Mutating a Minibinder Against the Toxin RelE

The starting design is a helical minibinder of 92 residues that rests its second helix, its third helix and the loop between them against RelE, an addiction module toxin from Methanosphaera cuniculi. Every structure and every verdict on binding here comes from prediction rather than measurement.

Target sequence: MVKNTENYSFRYDEQFCKEFNKIIKKRKCPSLKEDFELFKKDIIDDFDEGKLPKKYHRIAGLDSCVTVPAFIVKDFRCHGIKRGKKSGFRIVFLLLDSEVFYFTEIYYKGNKEIEDKERINKLFRNRRK

Starting design: MSEEERARKARSRQRKDELLRRVRELSRMMPLMSPEQREEFGRIARQMLFLFSMVKFDNMTAEEAEHFVEKRGRKFRTLEEIVEEVKREQAQ

On helix 2, the binder's Gln47 hydrogen bonds to target Tyr8 and Asp48. Its neighbors Phe50, Leu51 and Met54 cover a hydrophobic patch of the target made of Phe47, Leu52, Pro53, Pro69, Phe71 and Leu95. In the loop, binder Lys56 pairs backbone to backbone with target Thr67, and binder Asn59 hydrogen bonds to target Ser64 and Arg128. On helix 3, binder Glu64 forms a salt bridge with target Arg127, while binder Arg72 and Lys75 pair with target Glu99.

Each step mutates the baseline, meaning the best design so far. All mutations are in the binder.

1. L51Y is predicted to boost binding. Leucine at this helix 2 position rests only on target Leu95. Tyrosine keeps that contact, extends to target Pro69, Asp97 and Ser98, and hydrogen bonds to the backbone of Leu95 and Asp97. The site appears to suit a side chain with a nonpolar ring and a polar tip. Binder Gln47 gives up its hydrogen bond to target Asp48, but the net change is favorable and Tyr51 enters the baseline.

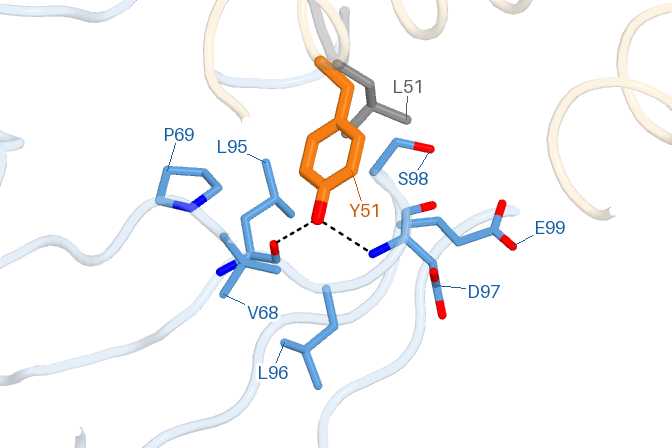
L51Y among target Pro69, Leu95, Asp97 and Ser98, with the old side chain in gray, the new one in orange and target residues in blue. Only one of the repeated predictions is pictured each time, with dashes for its possible hydrogen bonds; a bond that most other predictions lack is treated as absent in the text.

2. M54F+V55L+E64I ranks far lower than the baseline. In the baseline, Met54 lies against target Pro69 and Phe71, Val55 in the loop only grazes the target, and Glu64 forms salt bridges with target Arg127 and Arg128. The variant cannot be placed reliably on the target, so its contacts are unknown. Removing the negative charge is one plausible cause and crowding by the larger side chains is another, but this step cannot separate them.

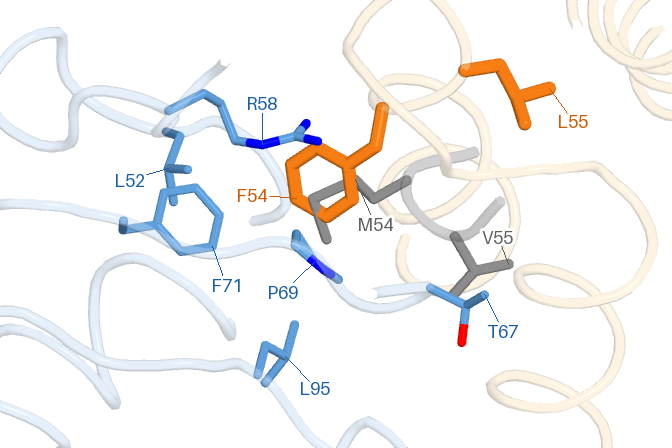
M54F and V55L near target Arg58, Thr67, Pro69 and Phe71.

3. E64Y alone is predicted to destabilize the complex severely. Tyrosine cannot reproduce the glutamate's salt bridges to target Arg127 and Arg128, and no trustworthy bound arrangement emerges. Because nothing else changes, the loss belongs to position 64, and it suggests that these arginines need an acidic partner. The baseline keeps Glu64.

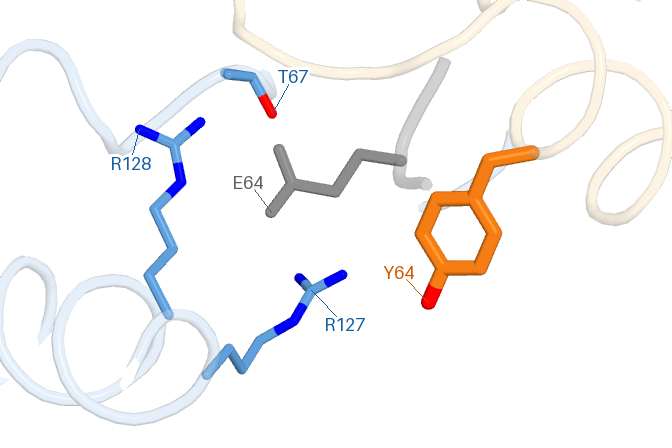
E64Y, overlaid on the baseline pose, beside target Thr67, Arg127 and Arg128.

4. Q47L+F50A+E64N scores far below the baseline. Leucine cannot make the hydrogen bond from Gln47 to target Tyr8. Alanine lacks the ring that Phe50 lays on target Phe47, Gly50 and Leu52, and asparagine removes the charge at position 64. With no dependable model of the complex, any or all of these losses could be responsible, and the mutations are dropped.

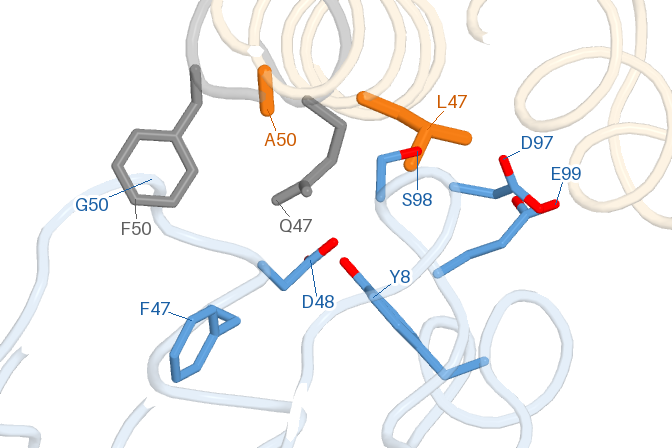
F50A and Q47L, overlaid on the baseline pose, with target Tyr8, Phe47, Asp48 and Gly50.

5. The Y51I+M54Q variant is predicted to bind much more weakly. Ile51 touches only target Leu95, losing the tyrosine's wider packing and its hydrogen bonds to the target backbone. Gln54 keeps the backbone hydrogen bond to target Arg58 and also bonds to it through its side chain, but no longer reaches target Phe71. The new polar contact apparently cannot repay the combined losses, and the baseline stands.

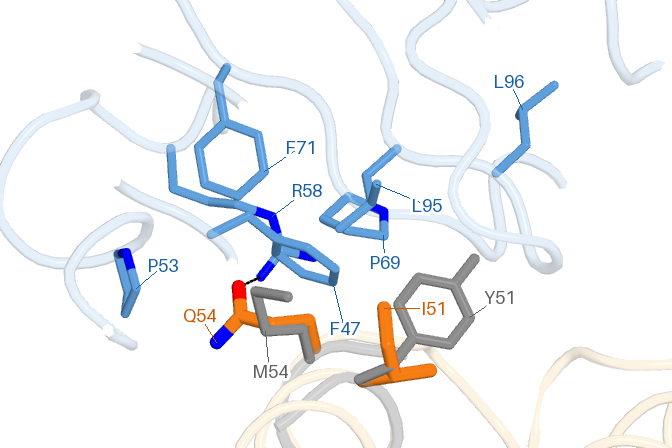
Y51I and M54Q with target Arg58, Pro69, Phe71 and Leu95.

6. V55T+R72Q ranks higher than the baseline. Thr55, like the valine it replaces, only brushes target Thr67 and Pro69. The visible change is on helix 3, where Arg72 leans on target Asp97 and bonds to its backbone, whereas the shorter Gln72 hydrogen bonds to target Ser98. Binder His67 gains a hydrogen bond to target Asp97 as binder Lys71 loses its salt bridge there. This polar network may simply fit better, although neither mutation is tested alone. Both are carried forward.

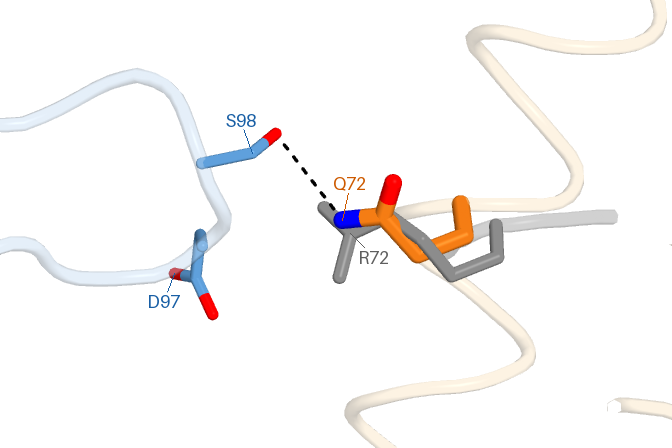
R72Q next to target Asp97 and Ser98.

7. M54L+E81N leaves predicted binding about the same. Leu54 preserves the backbone hydrogen bond to target Arg58 and the contact with target Pro69, though not the methionine's packing against Arg58 and Phe71. Position 81, on helix 3, makes no lasting contact in either form. Position 54 thus seems to tolerate another aliphatic side chain, but without a gain the baseline is unchanged.

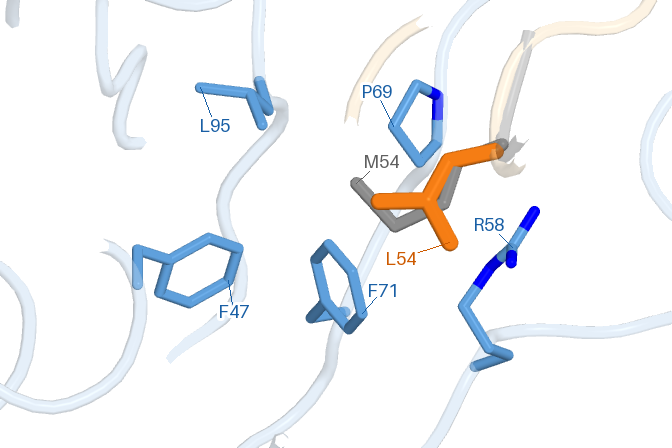
M54L amid target Arg58, Pro69, Phe71 and Leu95.

8. Y51I+T55V is predicted to diminish binding sharply. Ile51 reaches target Pro69, Leu95 and Ser98, but has no hydroxyl to bond with the backbone of Leu95 and Asp97. Binder Gln47 also shifts a hydrogen bond from target Ser98 to Tyr8. Val55 hardly meets the target and is tolerated in earlier baselines, so the loss of tyrosine is the likelier cause. Neither mutation is kept.

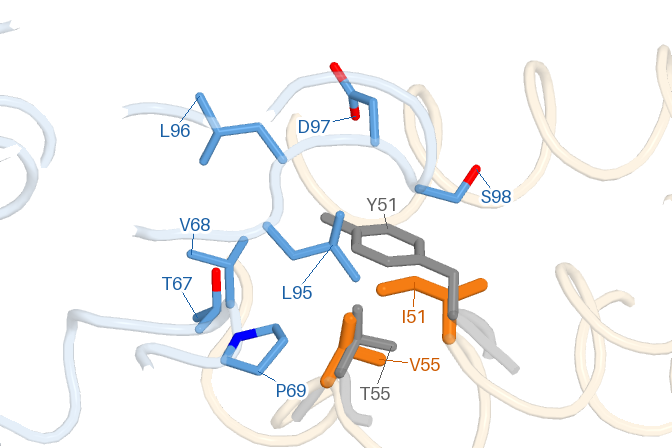
Y51I and T55V with target Thr67, Pro69, Leu95 and Asp97.

9. F52M ranks about level with the baseline. Although this position follows Tyr51 in sequence, neither phenylalanine nor methionine holds a contact with the target. Successive residues in a helix point about 100 degrees apart, so the neighbor of an important residue can lie outside the interface. Phe52 stays.

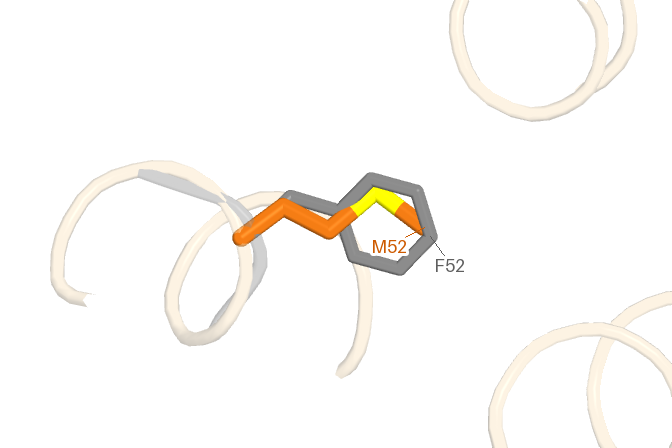
F52M, with no target residue near enough to be drawn.

10. With K56S+T61W, the design ranks far lower. Both mutations fall in the loop, where Lys56 lies along target Thr67 and pairs with its backbone, and Thr61 sits against target Arg128. The variant has no reliably predicted binding position. Serine could in principle keep a backbone hydrogen bond, so lost side-chain packing, an altered loop shape or the bulk of tryptophan may be to blame. The baseline loop is retained.

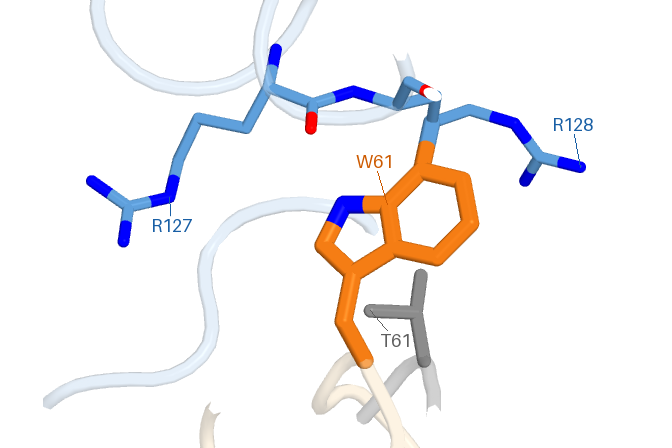
T61W beside target Arg127 and Arg128.

11. R46M+Q47M is predicted to destabilize the complex greatly. In the baseline, these helix 2 residues hydrogen bond to the target's main chain, Arg46 at Asp48 and Gln47 at Asn7 and Ser98. Methionine is also long and flexible, but its side chain cannot donate a hydrogen bond. The prediction settles on no convincing complex, which suggests that at least one of these polar groups is needed. Both remain in the baseline.

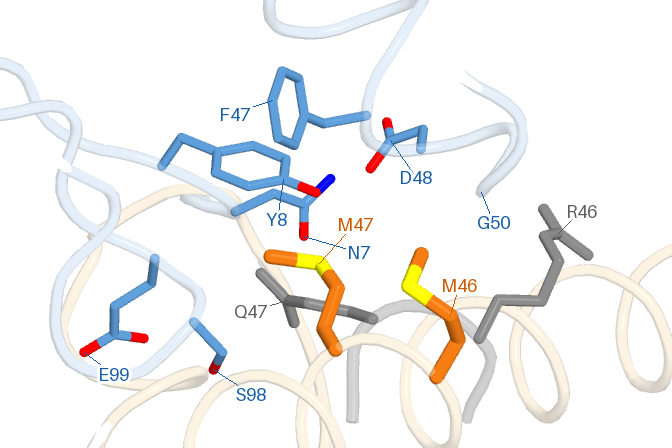
Q47M and R46M, overlaid on the baseline pose, near target Asn7, Tyr8, Asp48 and Ser98.

12. E64R scores below the baseline. The salt bridge to target Arg128 disappears, and the new arginine lies against target Phe124 instead. Binder Asn59 and Thr61 also lose hold of Arg128, so the glutamate may help position that residue for the loop. Loss of the acid fits every substitution tried at position 64, though the contacts do not establish why arginine costs less than tyrosine. Glu64 is kept.

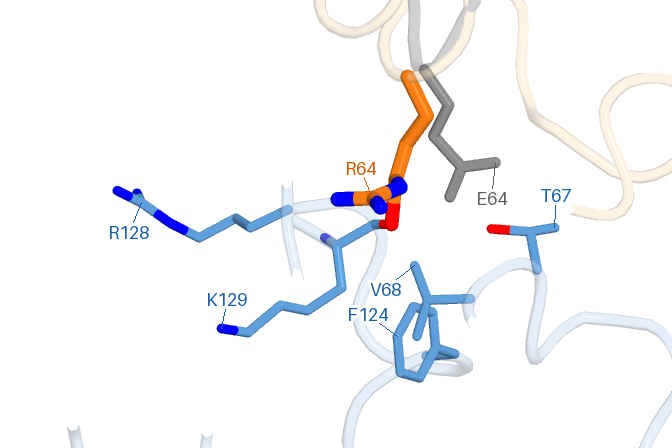
E64R with target Thr67, Phe124, Arg128 and Lys129.

13. E40D has no appreciable effect on predicted binding. Glu40, on helix 2, skims target Val2, Lys3 and Asn4, and the shorter aspartate makes no persistent contact at all. Such a glancing touch at the rim of the interface seems to contribute little, and the baseline stays as it is.

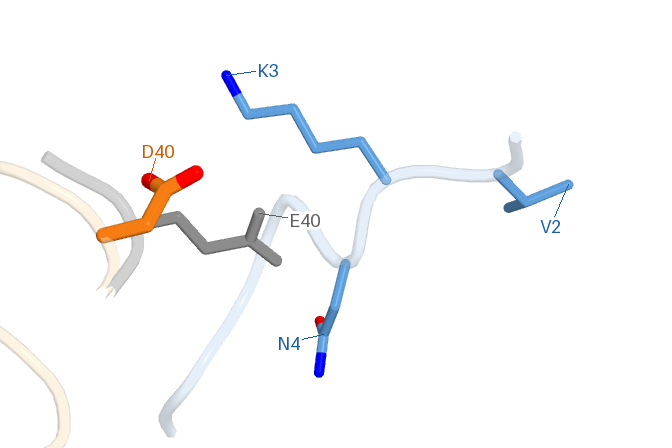
E40D near target Val2, Lys3 and Asn4.

14. The R28G+F50R+K71M variant is predicted to bind more tightly. Phe50 packs against target Phe47, Gly50 and Leu52, whereas Arg50 hydrogen bonds to the backbone of target Phe47, Glu49 and Gly50. A target helix ends here, and the carbonyls exposed at such ends are natural partners for arginine. Met71 rests on target Asp97 just as the lysine does, and position 28, on helix 1, holds no contact before or after. F50R offers the clearest explanation, but it is not tested alone. All three mutations join the baseline.

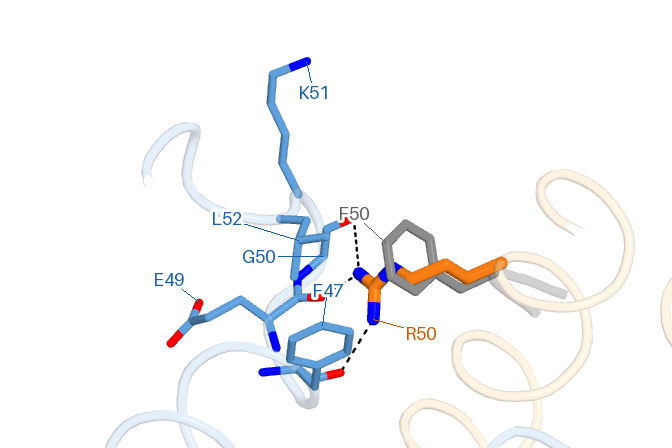
F50R alongside target Phe47, Glu49, Gly50 and Leu52.

15. Y51M+Q72K is predicted to diminish binding. Met51 still touches target Leu95, Asp97 and Ser98, but loses Pro69, Leu96 and the hydrogen bonds to the backbone. Lys72 trades the glutamine's bond to target Ser98 for a salt bridge with target Asp97. Binder Gln47 and Arg50 also lose their hydrogen bonds to target Ser98 and Gly50, respectively. The result agrees with the other replacements of Tyr51, though Q72K may share the cost, and both are set aside.

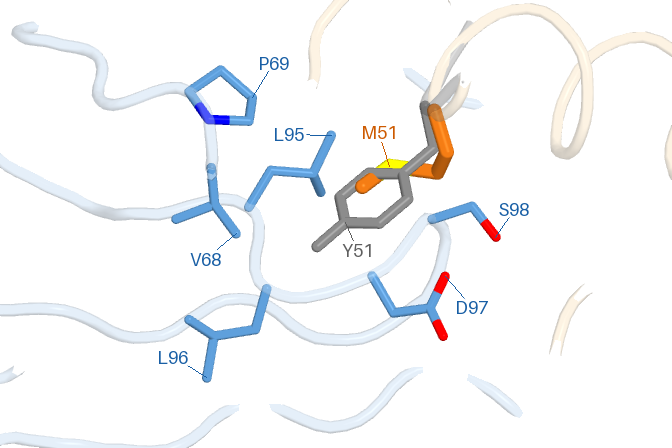
Y51M among target Pro69, Leu95, Leu96, Asp97 and Ser98.

16. R46M+Y51M+K56I scores far below the baseline. The mutations remove the groups with which Arg46 and Tyr51 bond to the target backbone, and put a branched residue where Lys56 pairs with target Thr67. The modelled complex is too uncertain to show new contacts. Each of these positions also figures in an earlier unfavorable combination, so none can be singled out, and the baseline holds.

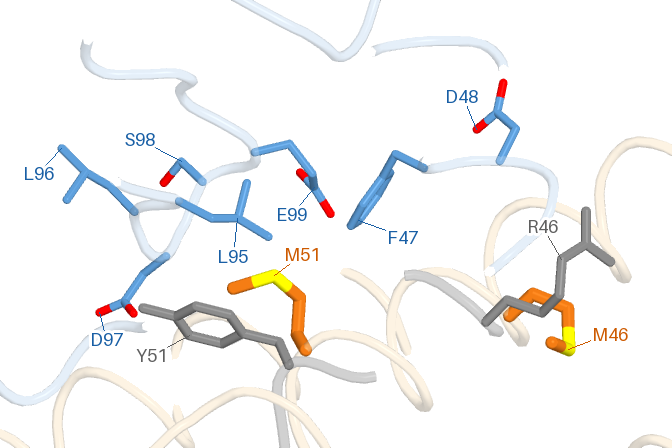
Y51M and R46M, overlaid on the baseline pose, with target Asp48, Leu95 and Asp97.

The best design is the one from step 14, which carries R28G+F50R+L51Y+V55T+K71M+R72Q. It ranks far higher than the starting design, and its interface is predicted with confidence.

Final design: MSEEERARKARSRQRKDELLRRVRELSGMMPLMSPEQREEFGRIARQMLRYFSMTKFDNMTAEEAEHFVEMQGRKFRTLEEIVEEVKREQAQ

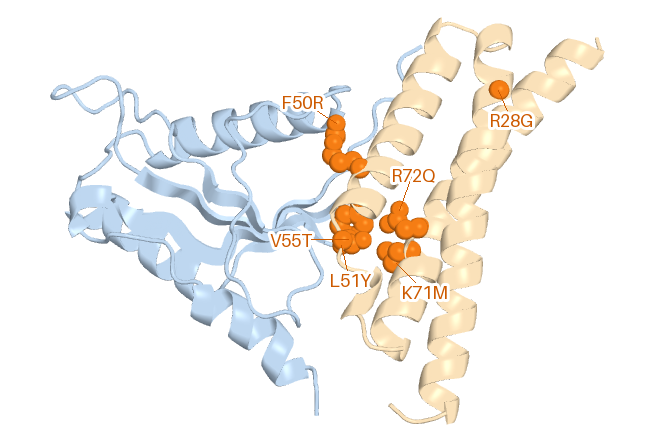
The final complex, with the target in pale blue, the binder in pale orange and the side chains that differ from the start as orange spheres.

Against RelE, the predictions favor a binder that combines hydrophobic packing with hydrogen bonds to exposed target backbone. The clearest case is tyrosine at binder position 51, which covers target Pro69 and Leu95 while bonding to the main chain of Leu95 and Asp97. Nearby, the favored design places hydrogen bond donors at Arg46, Gln47 and Arg50, although the evidence for them comes from combined mutations. Methionine or leucine serves at position 54, over target Pro69.

Beyond helix 2, the predictions favor glutamate at binder position 64, facing target Arg128, and a loop that keeps Lys56 against target Thr67 and a small residue at 61. Binder Gln72, bonded to target Ser98, is favored together with Thr55, while the changes tried at positions 40, 52 and 81 appear to matter little. What the predictions disfavor is replacing Tyr51 with an aliphatic residue, removing the acid at 64, making positions 46 and 47 both nonpolar, or shortening Lys56 while adding bulk at 61.